Student: What kind of surface does this minibinder cover?

Tutor: It covers a patch of strands and loops on a CheW-like domain-containing protein from Legionella, where nonpolar side chains lie among polar groups. All structures and effects described here are computed predictions, untested in the laboratory.

Student: The target sequence is: MQFEKNIEYSQLRLSKIVEEKQAFIRFVMCGSYYALDFQHVNEVVEIPVITPYPETIPGHLGVVNLSGQILPVLDFTGEYIKINRISSLQNSGLLLVVNFTKDNPFGLIIKHPRRVEAAKKLLTSSTINIDGLPVRILRQCDFDSKENES

The 68-residue starting binder is: SKEEIFRELRRHAGDNESFRRFVDRLEARADEISEASLVRFLLRLSEHGPNEPLRGVREPLEEVLENN

Folding the sequences together gives this model.
């Protein structure tokens, strides 16, 4: 929401500015910058061993056992499809654990995670500028079809 | 049988919704997966960290593999 004019008092304007701030996690996948709402971040960890499914599932790399939690690892960009590439990824990045829906977390393979803050109104765009960099904002709807793909 | 495997996995899952969803995804593709491949996948997954549901089914799964 645009904090637009005036609410008449500096305290109300400051309160509005605070209410319009949004924390994101910004990261890199396959050379491009992405971000998502920080409230959906469970954790960022070293990549555990990824176990491929017995049969290839489009949009999925496999699953990980993260301290007793089994969660799927998604291939959002479509660039990490093969088992051999999975091995390379385990040595080159981090696992971002995302939870848009309670008890249904998934992982993304990322690099360079950073917490950033930006105006909440910018969430209505698919691409925004954060700290001078173009960044694509990811939301739950960007993953619904991939989560439902078998 | 694969049906027995999925039943045992759900029995050990208890209130763990994320594990139950994982089992649901596997079962949805059961016709594409042989029993041996499913067993090997579950055993490999159990080797890469603790997981109470997977621990509970490890010995039965190892027996299936030895008898094949």
């Amino acid at each position: 929401m645009q904090f637009e004019k005036n609410i008449e008092y500096s305290q109300l304007r400051l309160s509005k500015i605070v209410e319009e701030k949004q924390a994101f996690i910004r990261f890199v996948m396959c050379g491009s910058y992405y971000a998502l709402d920080f409230q959906h971040v469970n954790e960022v960890v070293e990549i555990p061993v990824i176990t491929p499914y017995p049969e290839t599932i489009p949009g999925h790399l496999g699953v990980v056992n993260l301290s007793g939690q089994i969660l799927p690892v998604l291939d959002f960009t479509g660039e990490y499809i093969k088992i051999n590439r999975i091995s390379s990824l385990q040595n080159s990045g981090l696992l971002l654990v995302v939870n848009f829906t309670k008890d249904n977390p998934f992982g993304l393979i990322i690099k360079h995670p950073r917490r950033v803050e930006a105006a909440k109104k910018l969430l209505t765009s698919s691409t925004i500028n954060i700290d001078g960099l173009p960044v694509r904002i990811l939301r739950q709807c960007d993953f619904d079809s991939k989560e439902n793909e078998s | 049988s694969k049906e027995e495997i999925f039943r045992e996995l759900r029995r050990h899952a208890g209130d763990n919704e994320s594990f139950r969803r994982f089992v649901d995804r596997l079962e949805a593709r059961a016709d594409e997966i042989s029993e041996a491949s499913l067993v090997r996948f579950l055993l490999r997954l159990s080797e890469h960290g603790p997981n109470e549901p997977l621990r509970g089914v490890r010995e039965p799964l190892e027996e299936v593999l030895e008898n094949n």

What happens with R29V and N51R?

Tutor: This mutant is expected to reduce affinity sharply. In the starting binder, Arg29 on helix 2 rests against target Ile57, while loop residue Asn51 touches target Ile70 and hydrogen-bonds to the backbone of Gly68. Valine has less reach, and arginine may fit the loop poorly, but the mutant has no reliable pose to confirm either idea. The starting design remains the current lead.

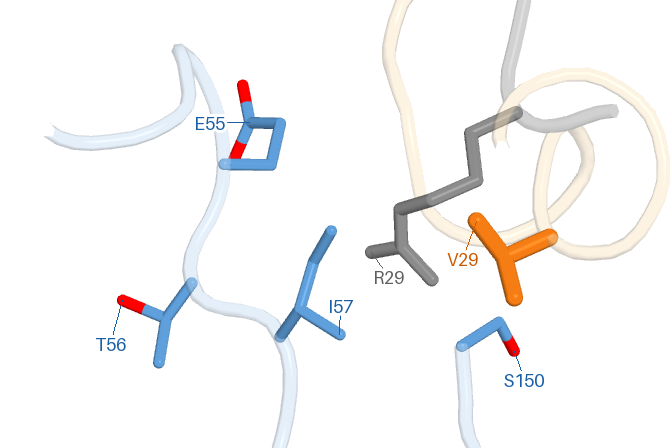
R29V is overlaid on the earlier pose, with the old side chain gray, the new one orange, and target residues including Glu55, Thr56 and Ile57 blue. In every panel, a dashed line is a polar contact in that particular model; only those that persist from model to model count as bonds in the text.

Student: What about E17I, F41I and L54F?

Tutor: A large loss of affinity is predicted, so these are dropped. Binder Phe41, on helix 3, spans target Thr51, Pro52, Tyr53, Pro54 and Val63. Binder Glu17 meets target Asp103, and binder Leu54 grazes target Ile70. The new contacts are uncertain, though isoleucine plausibly covers less of that broad patch than an aromatic ring.

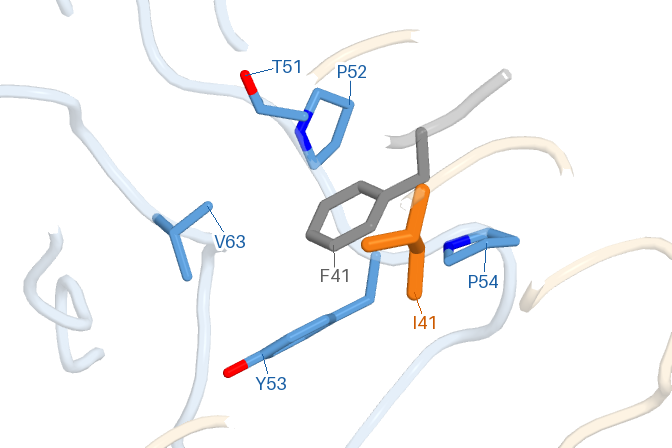
F41I is shown with target Thr51, Pro52, Tyr53, Pro54 and Val63.

Student: And R29Y, E32K and L45V?

Tutor: Together they are expected to enhance affinity, and this mutant becomes the current lead. Each binder position keeps its target partners: Tyr29 meets Ile57, Lys32 brushes Glu55, and Val45 on helix 3 sits against Thr51, Val63 and Ile70. Tyrosine may suit a nonpolar neighbor, and lysine may relieve charge repulsion, but no mutation is isolated. The gain comes despite two hydrogen bonds disappearing elsewhere.

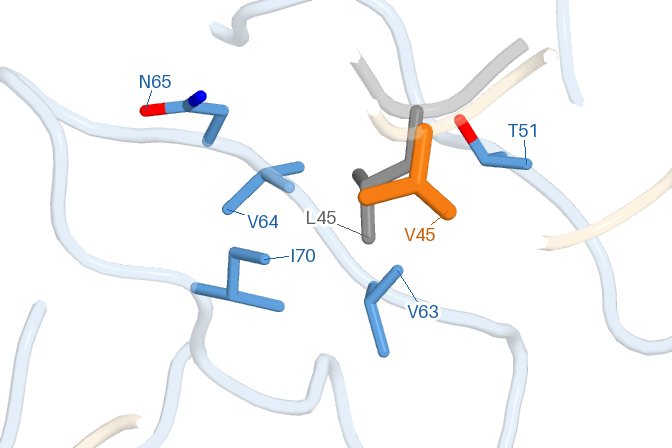
L45V is shown with target Thr51, Val63 and Ile70.

Student: How do F22W, V45Y and L54A fare?

Tutor: They should greatly reduce affinity, according to the prediction, and are not kept. Binder Phe22, Val45 and Leu54 converge on target Ile70, with the first two also touching Val63. The mutant cannot be placed confidently. Larger rings might crowd this cluster, while alanine would trim its edge.

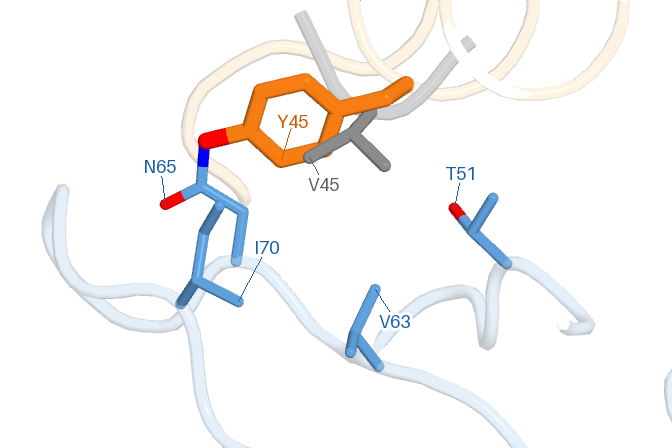
V45Y is shown with target Thr51, Val63, Asn65 and Ile70.

Student: What follows from F19E, Y29N and V45L?

Tutor: Predicted affinity falls steeply, so the current lead stands. Binder Phe19 on helix 2 lay against target Ile70, whereas glutamate only skims Gly68. Binder Asn29 and Leu45 retain their partners, but the binder loop loses its original hydrogen bonds to target Asn65 and Gly68, even as other contacts form. Leucine was present at the start, so I suspect the lost rings more.

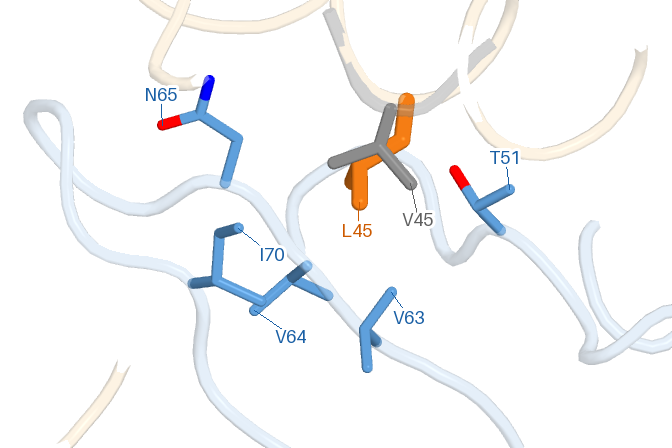
V45L is shown with target Thr51, Val63 and Ile70.

Student: What about F19N, R25N and F41W?

Tutor: This set is expected to reduce affinity severely and is discarded. In the current lead, binder Phe19 covers target Ile70, binder Arg25 reaches target Pro72, and binder Phe41 occupies the patch around target Tyr53. No dependable pose emerges. Short, polar asparagines may sacrifice packing, and tryptophan may be too bulky.

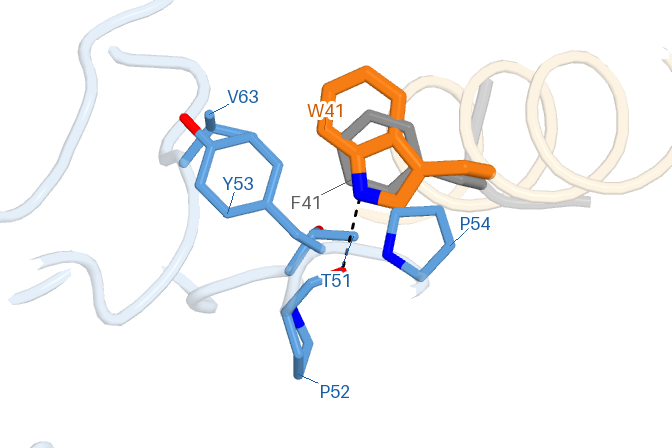
F41W is shown with target Thr51 through Pro54 and Val63.

Student: And S18Y with H48M?

Tutor: Affinity is expected to decline, so neither is retained. Binder Ser18 only grazed target Gln69 and Ile70, while tyrosine lies against Gln69, Asp103 and Pro105. At binder position 48, methionine trades target Val49 for Thr51, Val63, Val64 and Asn65. The broader contact does not explain the decline.

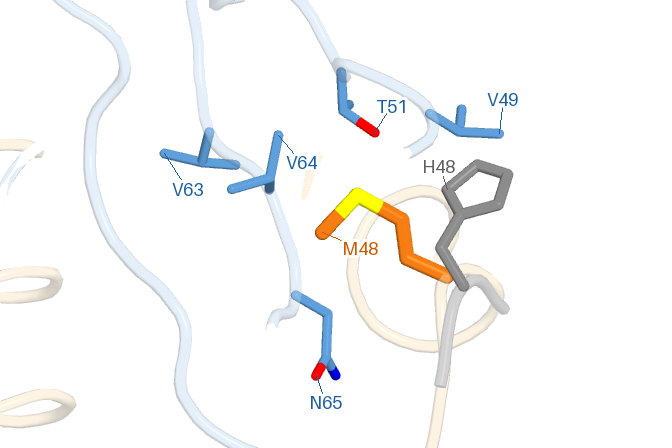
H48M is shown with target Val49, Thr51, Val63, Val64 and Asn65.

Student: What do F19H, Y29N and N51V do?

Tutor: They are predicted to reduce affinity, leaving the current lead in place. Binder His19 hydrogen-bonds to target Gln69 instead of covering Ile70, and binder Asn29 still meets target Ile57. Binder Val51 touches target Asn65, Gly68 and Ile70, but its side chain cannot make asparagine's hydrogen bond. Binder Leu54 also leaves target Ile70. The new contacts may not repay those losses.

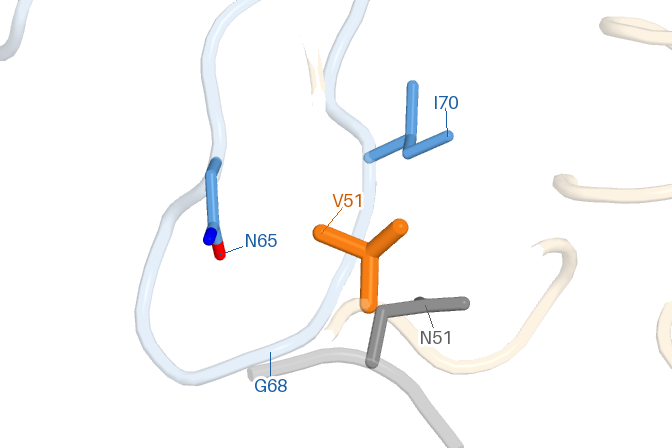
N51V is shown with target Asn65, Gly68 and Ile70.

Student: How about H48Q and E63R?

Tutor: The pair is expected to enhance affinity, and both join the current lead. Binder Gln48 touches target Val49 as histidine did, while binder position 63, on helix 4, has no stable target contact before or after. The contacts offer no clear reason.

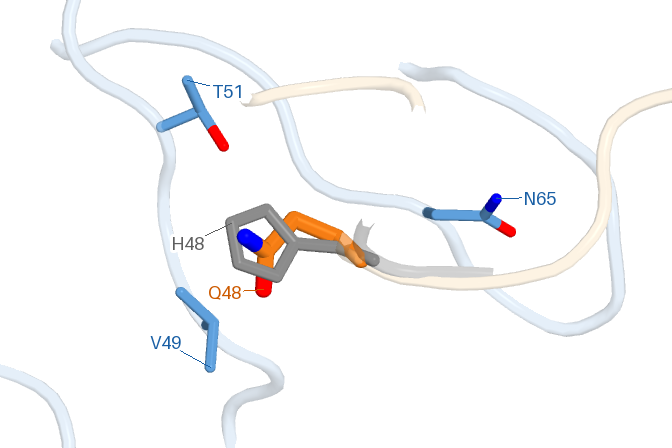
H48Q is shown with target Val49, Thr51 and Asn65.

Student: What happens with E17K, F41D and L54V?

Tutor: Much lower affinity is predicted, and the mutant is set aside. Binder Glu17 only brushed target Asp103, but binder Phe41 covered the Tyr53 patch on the target and binder Leu54 met target Ile70. There is no trustworthy new pose. Aspartate would put a small, charged group on a largely nonpolar surface, which is probably costly.

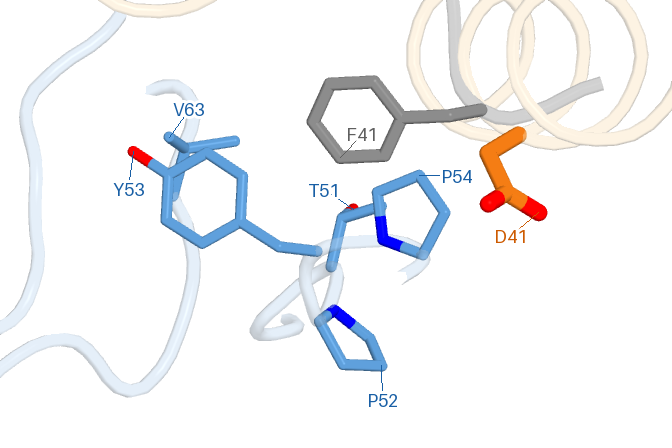
F41D is overlaid on the earlier pose beside target Thr51 through Pro54 and Val63.

Student: And S18Y, I33R and P50G?

Tutor: These are expected to reduce affinity substantially and are not carried forward. Binder Ser18 touched target Gln69, binder Ile33 met target Pro54 and Glu55, and the backbone of binder Pro50 hydrogen-bonded to target Asn65. Glycine might loosen that loop, and the larger residues might fit poorly, but the mutant's placement is unresolved.

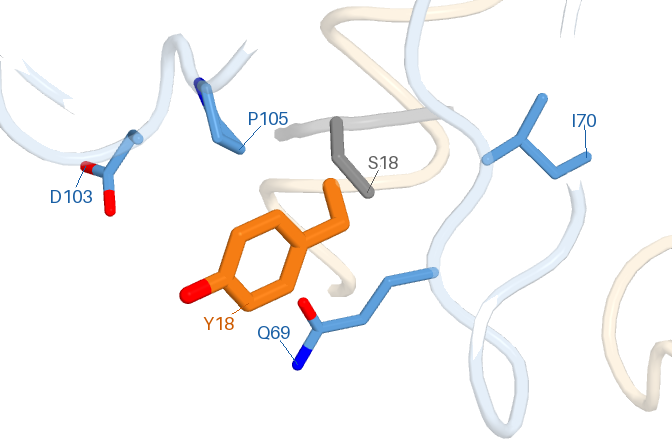
S18Y is shown with target Gln69, Ile70, Asp103 and Pro105.

Student: What about R25Q, Y29M and F41W?

Tutor: The prediction is a steep drop in affinity, so the current lead holds. Binder Gln25 keeps a hydrogen bond to target Asn104 but loses Pro72, and binder Met29 keeps target Ile57 while exchanging Pro58 for Tyr53. Binder Trp41 gains a hydrogen bond to the backbone of target Pro52. However, binder Phe19, Phe22 and Leu26 lose target Ile70, Val63 and Tyr53, respectively. Perhaps the larger ring displaces helix 2, though the other mutations could contribute.

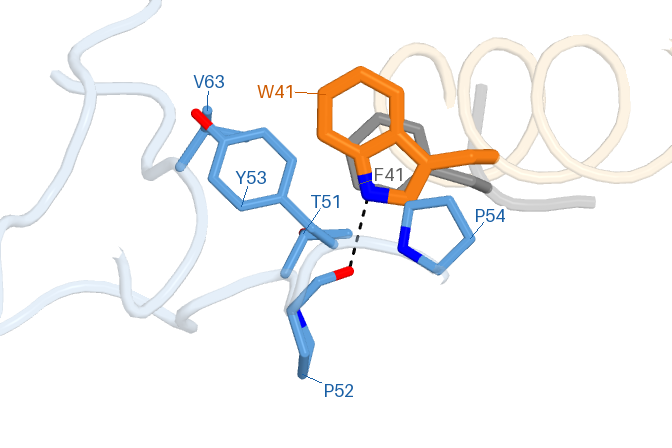
F41W is shown with target Thr51, Pro52, Tyr53, Pro54 and Val63.

Student: How do F19E, F22S and Y29V fare?

Tutor: They are expected to reduce affinity greatly and are rejected. The binder's two phenylalanines covered target Ile70, with Phe22 also reaching target Val63, while binder Tyr29 lay against target Ile57 and Pro58. No convincing pose remains, plausibly because helix 2 loses much of its nonpolar face.

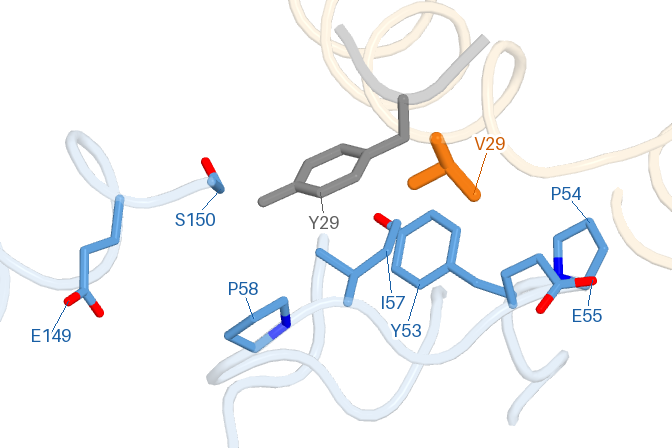
Y29V is overlaid on the earlier pose near target Tyr53, Ile57 and Pro58.

Student: What do S1G, E17A and P60Q do?

Tutor: Enhanced affinity is predicted, making this mutant the current lead. Binder Ala17 rests against target Asp103, which glutamate only skimmed. Removing a negative charge beside aspartate may help. Binder positions 1 and 60 have no lasting target contact in either form, but their contribution cannot be excluded.

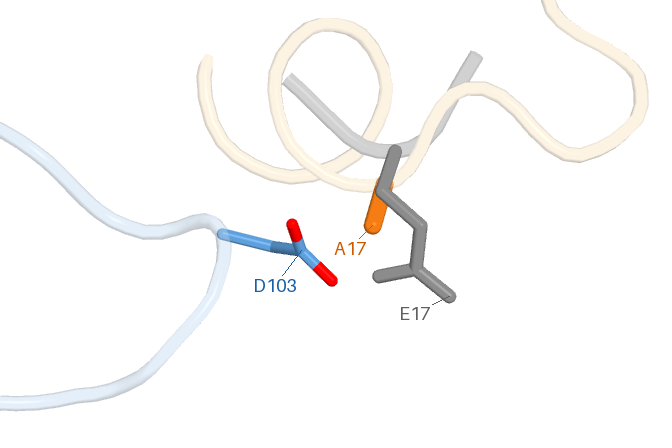
E17A is shown with target Asp103.

Student: And N16D, S46A and V64I?

Tutor: These are expected to enhance affinity, and all three enter the current lead. None of these binder positions contacts the target steadily before or after, and binder Ala17 loses its contact with target Asp103. The contacts do not explain the gain, although a steadier binder fold is one possibility.

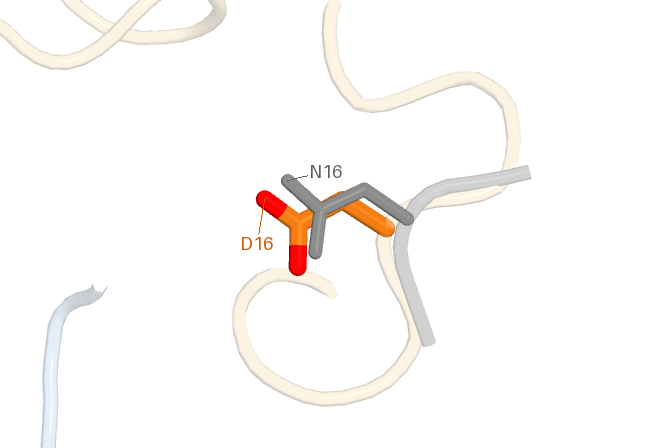
N16D is shown with no target residue close enough to draw.

Student: What about F19H and L54S?

Tutor: A large reduction in affinity is expected, so neither is adopted. Binder Phe19 and Leu54 both pressed against target Ile70. The mutant has no reliable pose, but more polar replacements would probably cover that hydrophobic side chain poorly.

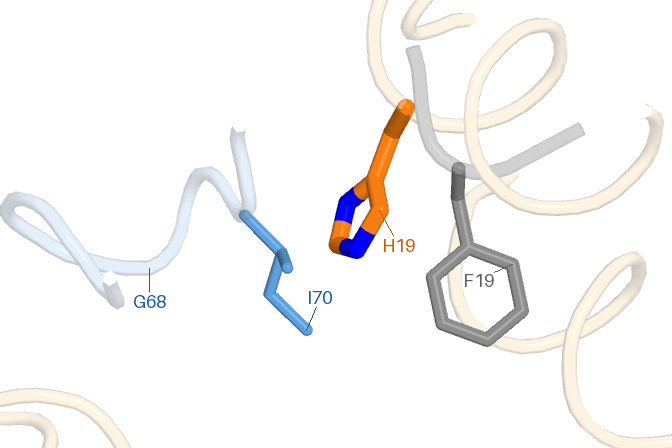
F19H is shown with target Gly68 and Ile70.

Student: Which design comes out best overall?

Tutor: It carries S1G, N16D, E17A, R29Y, E32K, L45V, S46A, H48Q, P60Q, E63R and V64I. Its interface is confidently modelled, and its predicted affinity is far better than at the start.

Its sequence is: GKEEIFRELRRHAGDDASFRRFVDRLEAYADKISEASLVRFLLRVAEQGPNEPLRGVREQLERILENN

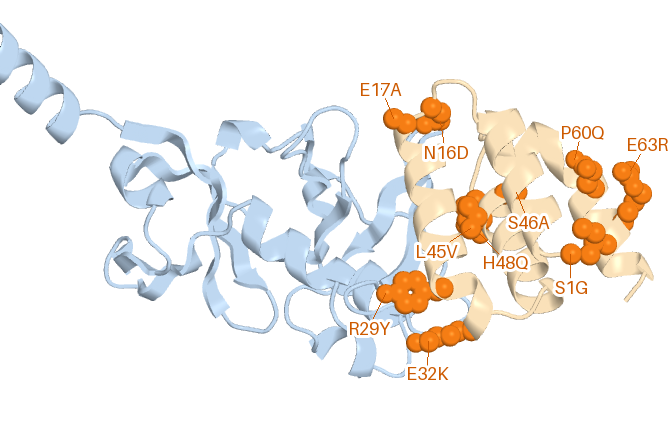
The final complex shows the target in pale blue and the binder in pale orange, with side chains that differ from the start as orange spheres.

Student: What does this target want from a binder?

Tutor: The predictions favor a hydrophobic cluster of binder Phe19, Phe22, Val45 and Leu54 around target Ile70. They also favor binder Phe41 across target Thr51 through Pro54, flanked by binder Leu26 and Ile33, and binder Tyr29 against target Ile57 and Pro58.

At the rim, they favor polar partners. Binder Ser18, Arg21 and Asn51 hydrogen-bond to the target backbone at Ile70, Asp103 and Gly68, respectively, while the backbone of binder Gly49 and Pro50 engages target Asn65. Keeping acidic side chains away from target Glu55 and Asp103 may help.

They disfavor mutants that put polar or charged residues in the hydrophobic center, or larger rings at binder positions 22, 41 and 45. Because the mutations always came in groups, each preference remains an inference.